The target is Mediator of RNA polymerase II transcription subunit 22.

Target sequence: MQRSLPQNKEALLKSYTTRLKEDVKSMLENFEEIIKLAKVENESQLNRMTQIEQDTFEMQVRAANIVRAGESLMKLVSDIKQYLILNDFPSVNEAITQNSKLFRTKQQECDQKLMSLRDDIAADLYDLEDEYFTSIYK

Starting minibinder sequence: RELLSRFQFDDSGDDGSIISDIRRALDFLVDQSEEFLEEFPGRLAERLFQFFRSFKEIFDRTF

Folding the sequences together gives this model.
Amino acid sequence: MQRSLPQNKEALLKSYTTRLKEDVKSMLENFEEIIKLAKVENESQLNRMTQIEQDTFEMQVRAANIVRAGESLMKLVSDIKQYLILNDFPSVNEAITQNSKLFRTKQQECDQKLMSLRDDIAADLYDLEDEYFTSIYK
Amino acid sequence: RELLSRFQFDDSGDDGSIISDIRRALDFLVDQSEEFLEEFPGRLAERLFQFFRSFKEIFDRTF
């Protein structure tokens, strides 16, 4: 019990820090890959339709990963705020003094918005992929 | 191409600094997605820009 406070807090803080950095890095990496795929299509006028369809599908997968990273990041933020309320973390930003109930409501709102955006992106990419498949059989 | 290398986390070790780093990363993502939309207009680019902007707005209201 006694040893759990200082070492447990340090290990937990490092875990939160690492996970937050990984989520942001995932967003950056996936977005960078989407940019790279878009540039290749523009630079090569000789790309085949099959290659365009594969790149479009990869961009959709990358967008889904960005949404997943955003959901993970919001969960981590909620966990940190709850930890501050329940535990002795004075080194964490004191400006984060919001009621955990208020934060949980905003987290739920964010999750709904992220799911709606993910569904919209998937539907748009699916419609484009479906149109290309139909033209391939011409 | 240099997108990930152009952004670095602050290694101060303060948890408040970590939240500031996330805010900077979200600002960076909003700016870059807007540039992407301008260079490659399309539904995907619009939704990515809207996603990053909406996410940053929610993050800023939370913190």

All structures and binding outcomes described here are computed, not measured.

## Round 1: R43V

Binder R43, in helix 3, forms a salt bridge with target D124. The substitution R43V is expected to leave the strength of the complex about unchanged. Valine finds no steady partner, and binder R47 stops resting against target D120. The salt bridge appears dispensable, and the starting sequence remains the best design so far.

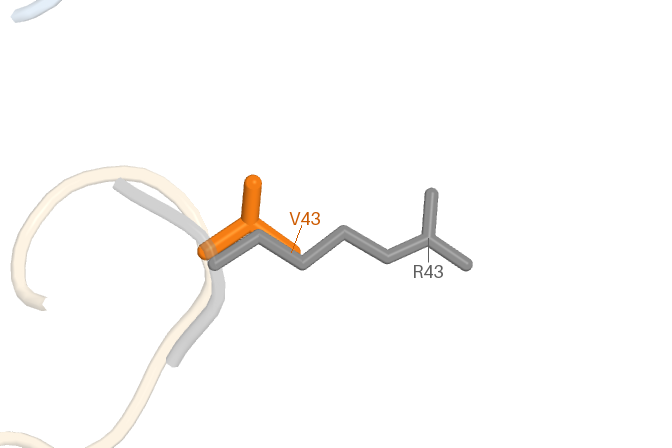
R43V, with the old binder overlaid on the new pose, the old side chain gray and the new one orange; target residues, otherwise blue, are too distant to be drawn. Only one of the repeated predictions is pictured each time, with dashes for its possible hydrogen bonds; the description keeps to bonds found in a majority of the models.

## Round 2: Q32V

Binder Q32, in helix 2, only grazes target F31. With Q32V installed, the binder is predicted to be equivalent. Valine settles against the aromatic ring, while binder R1 comes near the similarly charged target K39. The added nonpolar contact brings no evident benefit, and Q32 stays.

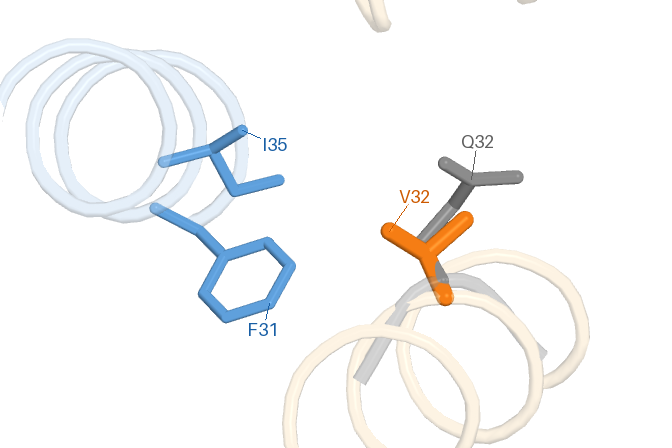
Q32V beside target F31 and I35.

## Round 3: F55L

Binder F55, in helix 3, lies against target M27, G70, L73, M74 and L114. The predicted binding outlook for F55L is strongly positive.

Leucine keeps target M27, G70 and M74. Elsewhere, binder R43 gains a salt bridge to target D127, while binder L3 loses target F31 and binder D11 loses its bridge to target K21. The contacts alone do not explain so large a gain, but a smaller hydrophobic side chain may seat more easily against the target helices. F55L is carried forward.

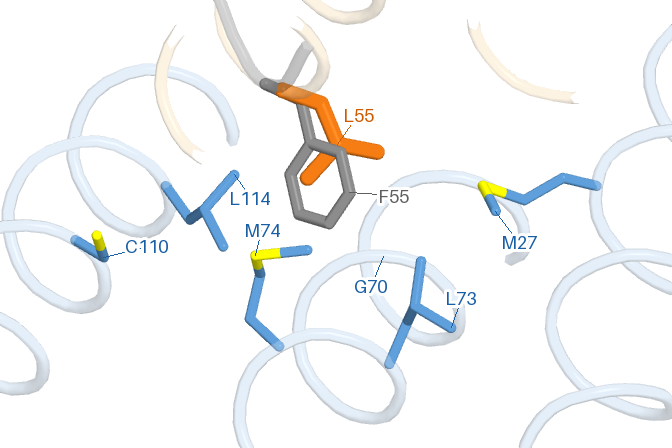
F55L among target M27, G70, L73, M74, C110 and L114.

## Round 4: R47Y

Binder R47, in helix 3, now forms salt bridges with target D120 and D124. R47Y is expected to weaken the complex. Tyrosine touches target L117, D120 and I121 but has no positive charge to offer the aspartates, and its packing probably cannot repay that loss. R47 stays.

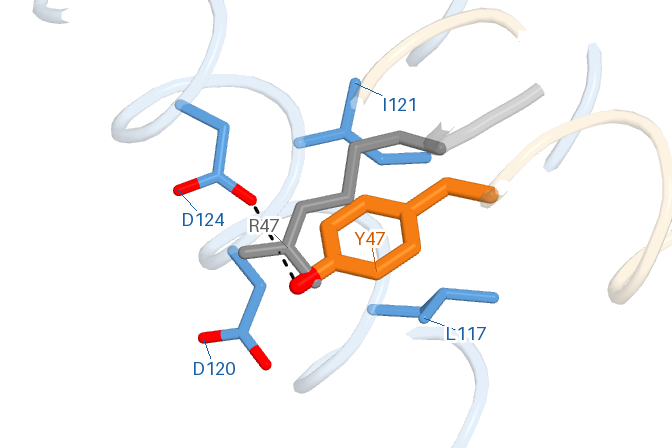
R47Y near target L117, D120, I121 and D124.

## Round 5: R1S

R1, at the binder's N-terminus, sits near target K39, another positive charge. With R1S installed, the design is predicted to be a far superior binder.

Binder S1 and E2 both make backbone hydrogen bonds to target E32. The bridge from binder D11 to target K21 returns, although binder I22 loses target V24. Removing the repulsion plausibly lets the start of helix 1 settle onto the target. R1S joins F55L in the best design so far.

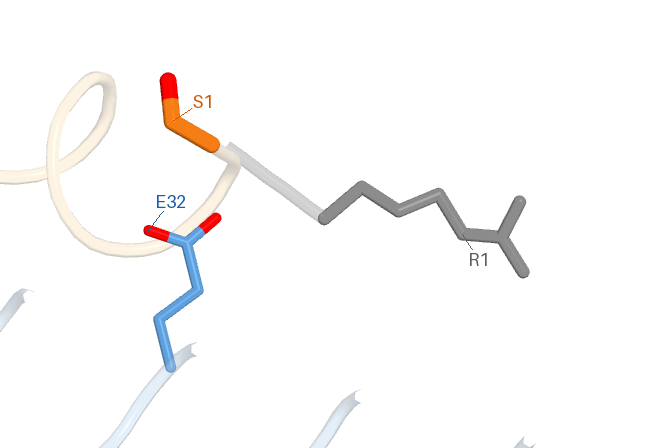
R1S and target E32, with the old binder overlaid on the new pose.

## Round 6: I58Q

Binder I58, in helix 3, contacts target C110, K113 and L114. The computed binding outlook for I58Q is neutral. Glutamine keeps target C110 and reaches M74, so its methylene groups may stand in for some of isoleucine's packing. I58 is retained.

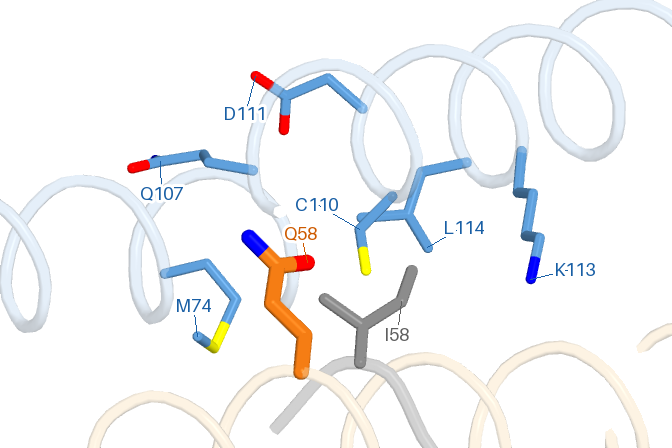
I58Q with target M74, C110, K113 and L114 among its neighbors.

## Round 7: R43V

R43V is tried again, now alongside R1S and F55L, where the arginine leans on target D124 and pairs with its charge. The substitution is expected to leave binding much as it is. Valine only brushes D124, again suggesting that this bridge contributes little. R43 stays.

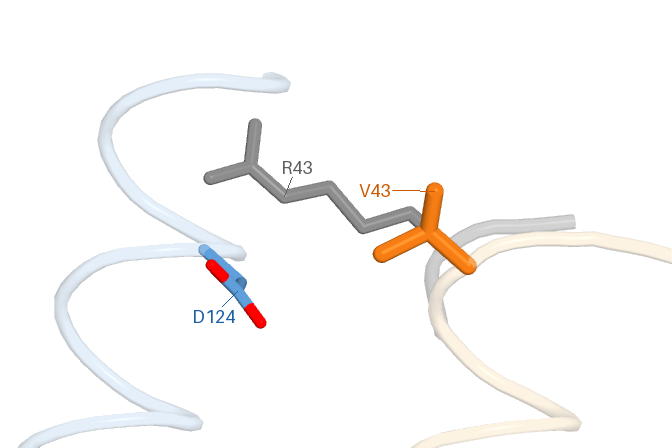
R43V beside target D124.

## Round 8: T62Q

Binder T62, at the end of helix 3, makes a backbone hydrogen bond to target K81. With T62Q installed, predicted binding is equivalent. Glutamine preserves that bond, adds a hydrogen bond to K81 and rests against target V77 and K81. The cost of ordering a flexible polar side chain may offset these additions, and T62 is kept.

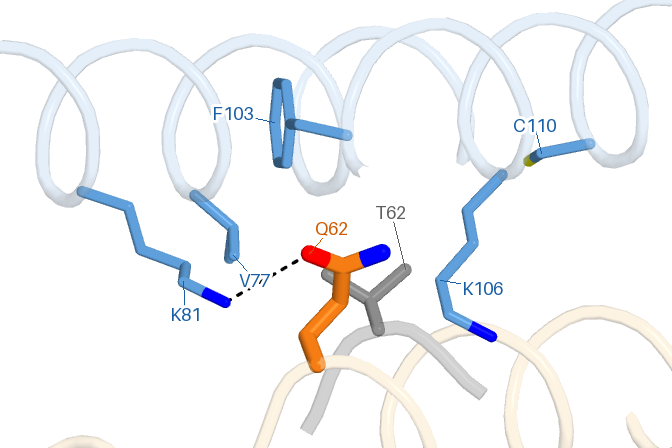
T62Q near target V77, K81, F103, K106 and C110.

## Round 9: I18V

Binder I18, in helix 2, touches target T17 and K21. The modelled binding outlook for I18V is neutral. The shorter valine holds only T17, and hydrophobic contacts shuffle elsewhere, with binder I22 trading target L73 for V24. Gains and losses seem to balance, and I18 stays.

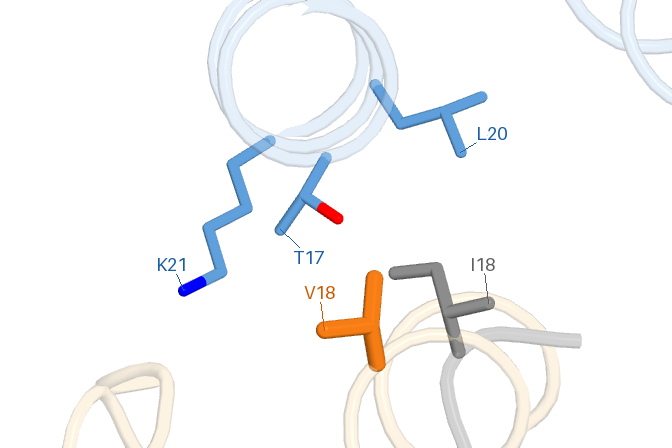
I18V facing target T17, L20 and K21.

## Round 10: E2D

Binder E2, in helix 1, has a backbone hydrogen bond to target E32. E2D is expected to make little difference to the complex. The bond disappears and the aspartate sits near the negative charge of E32, which suggests that this particular bond is not essential. E2 is retained.

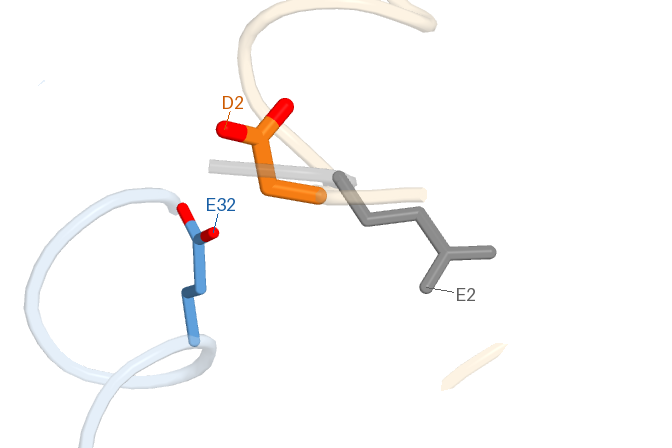
E2D beside target E32.

## Round 11: S54L

Binder S54, in helix 3, scarcely reaches target L117. With S54L installed, the design is predicted to bind about equally well. Leucine meets target K113 and L114, and binder T62 comes to rest against target K81. The contacts do not explain why this extra packing brings no gain. S54 stays.

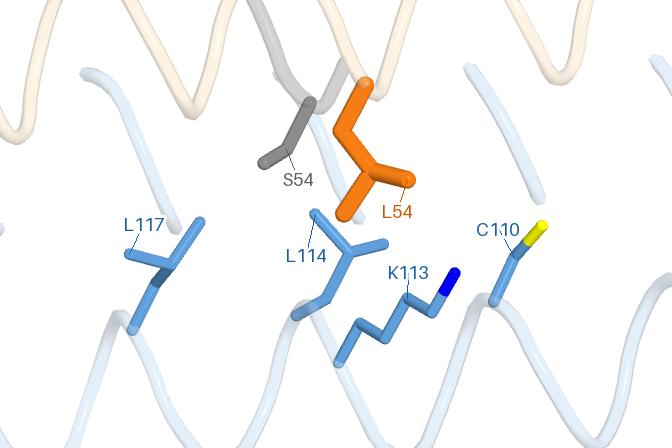
S54L near target C110, K113, L114 and L117.

## Round 12: L4E

Binder L4, in helix 1, lies against target L28 and E29. The predicted binding outlook for L4E is neutral. Glutamate gives up L28 and stays against E29 despite their like charges. The position may be exposed enough for water to soften the repulsion. L4 is kept.

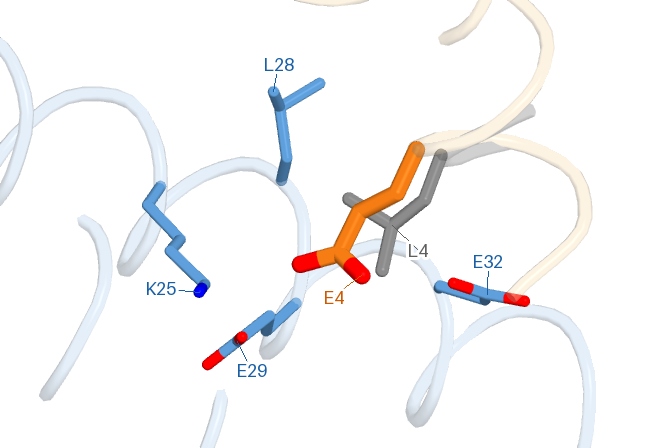
L4E facing target K25, L28, E29 and E32.

## Round 13: D15V

Binder D15, early in helix 2, has no lasting contact with the target. D15V is expected to strengthen the complex.

Valine nestles against target L13, Y83 and L84, a largely nonpolar patch that probably suits it better than a carboxylate, which is costly to strip of water. Other contacts shift too: binder L3 gains target L28 and a backbone hydrogen bond to target E32, while binder L4, F7 and I18 lose target E29, L28 and T17, respectively. D15V is carried forward with R1S and F55L.

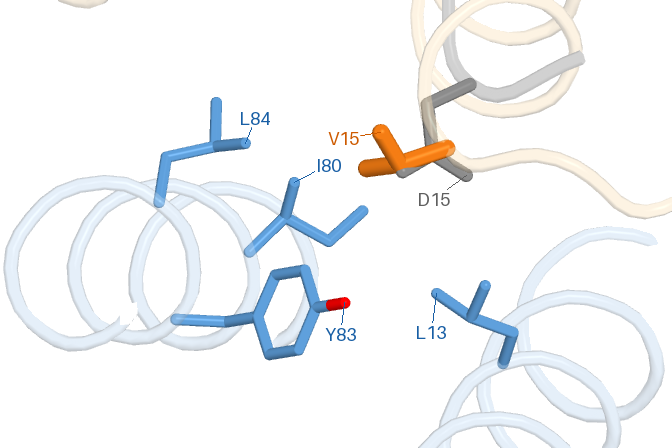
D15V among target L13, I80, Y83 and L84.

## Round 14: R43M

Binder R43 still bridges to target D124 in the best design so far. With R43M installed, the binder is predicted to be comparable. Methionine lies against D124 without pairing charges. As with valine, the result implies that this position does not need a positive charge. R43 stays.

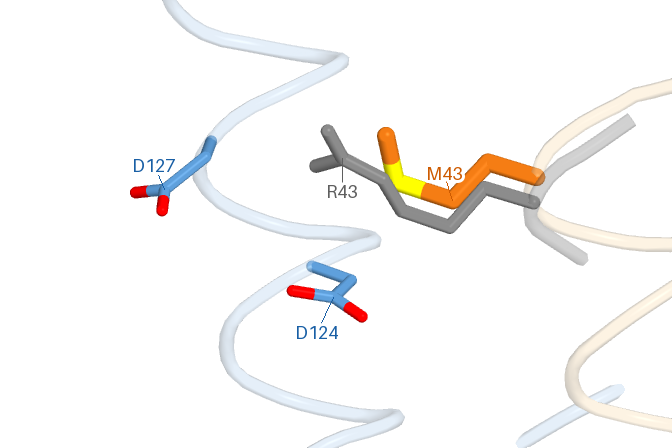
R43M near target D124 and D127.

## Round 15: I22L

Binder I22, in helix 2, contacts target L20, L73 and V77. The computed binding outlook for I22L is neutral. Leucine keeps the same partners, although binder L26 loses target L73. This hydrophobic site appears to accept either shape, and I22 is retained.

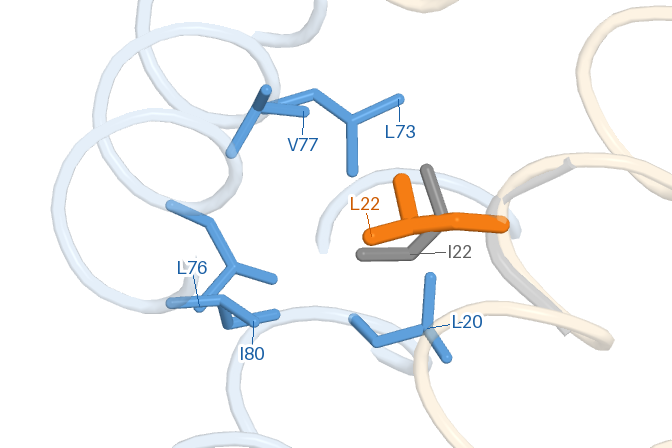
I22L among target L20, L73, L76, V77 and I80.

## Round 16: F52N

Binder F52, in helix 3, sits against target F31 and I66. F52N is expected to leave the complex about as stable. Asparagine loses both partners and only skims target M27, while binder Q32 moves against F31. That may partly compensate, but the contacts do not fully explain the tolerance. F52 stays.

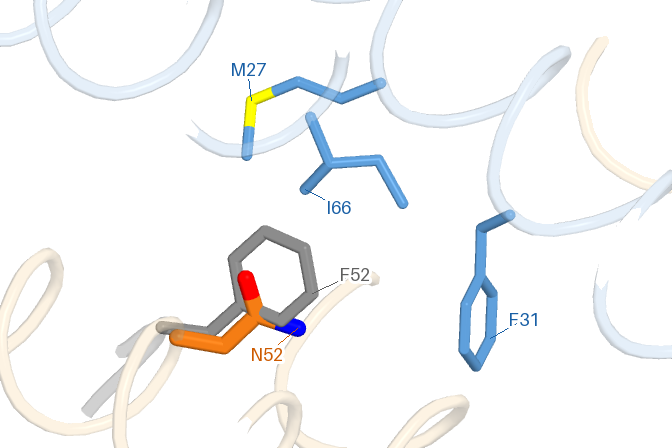
F52N near target M27, F31 and I66.

## The final design and what the target favors

The best design overall carries R1S, D15V and F55L. It is predicted to bind far better than the start, and its interface is modelled with confidence.

Final sequence: SELLSRFQFDDSGDVGSIISDIRRALDFLVDQSEEFLEEFPGRLAERLFQFFRSLKEIFDRTF

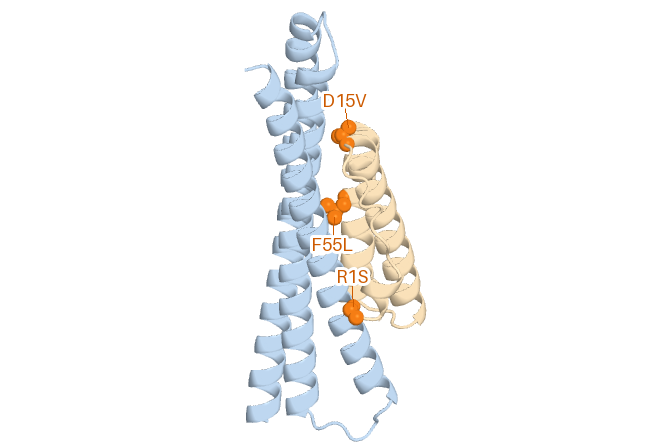
The final complex, with the target pale blue, the binder pale orange and the side chains that differ from the start as orange spheres.

The predictions favor a broad hydrophobic face laid along the target helices. Binder L3, F36 and L48 gather around target F31, while binder F9 and I22 cover target L20. Binder F51 and L55 meet target G70 and L114, and binder F59 and F63 reach target V77. Most of these positions are never varied, so their importance is inferred from contacts alone.

The clearest predicted preferences are for leucine over phenylalanine at binder position 55 and for small, neutral serine over arginine at position 1. Position 15 favors a nonpolar side chain such as valine, facing target L13, Y83 and L84. Position 47 favors arginine over tyrosine beside target D120 and D124, whereas nearby position 43 can lose its charge with little effect.

Binder positions 2, 4, 18, 22, 32, 52, 54, 58 and 62 each tolerate the single substitution tried, though combinations are untested, and added contacts alone do not assure a predicted gain. The predictions argue against a bulky ring at 55, a positive side chain at 1 near target K39, an acidic residue at 15 and giving up the charge at 47.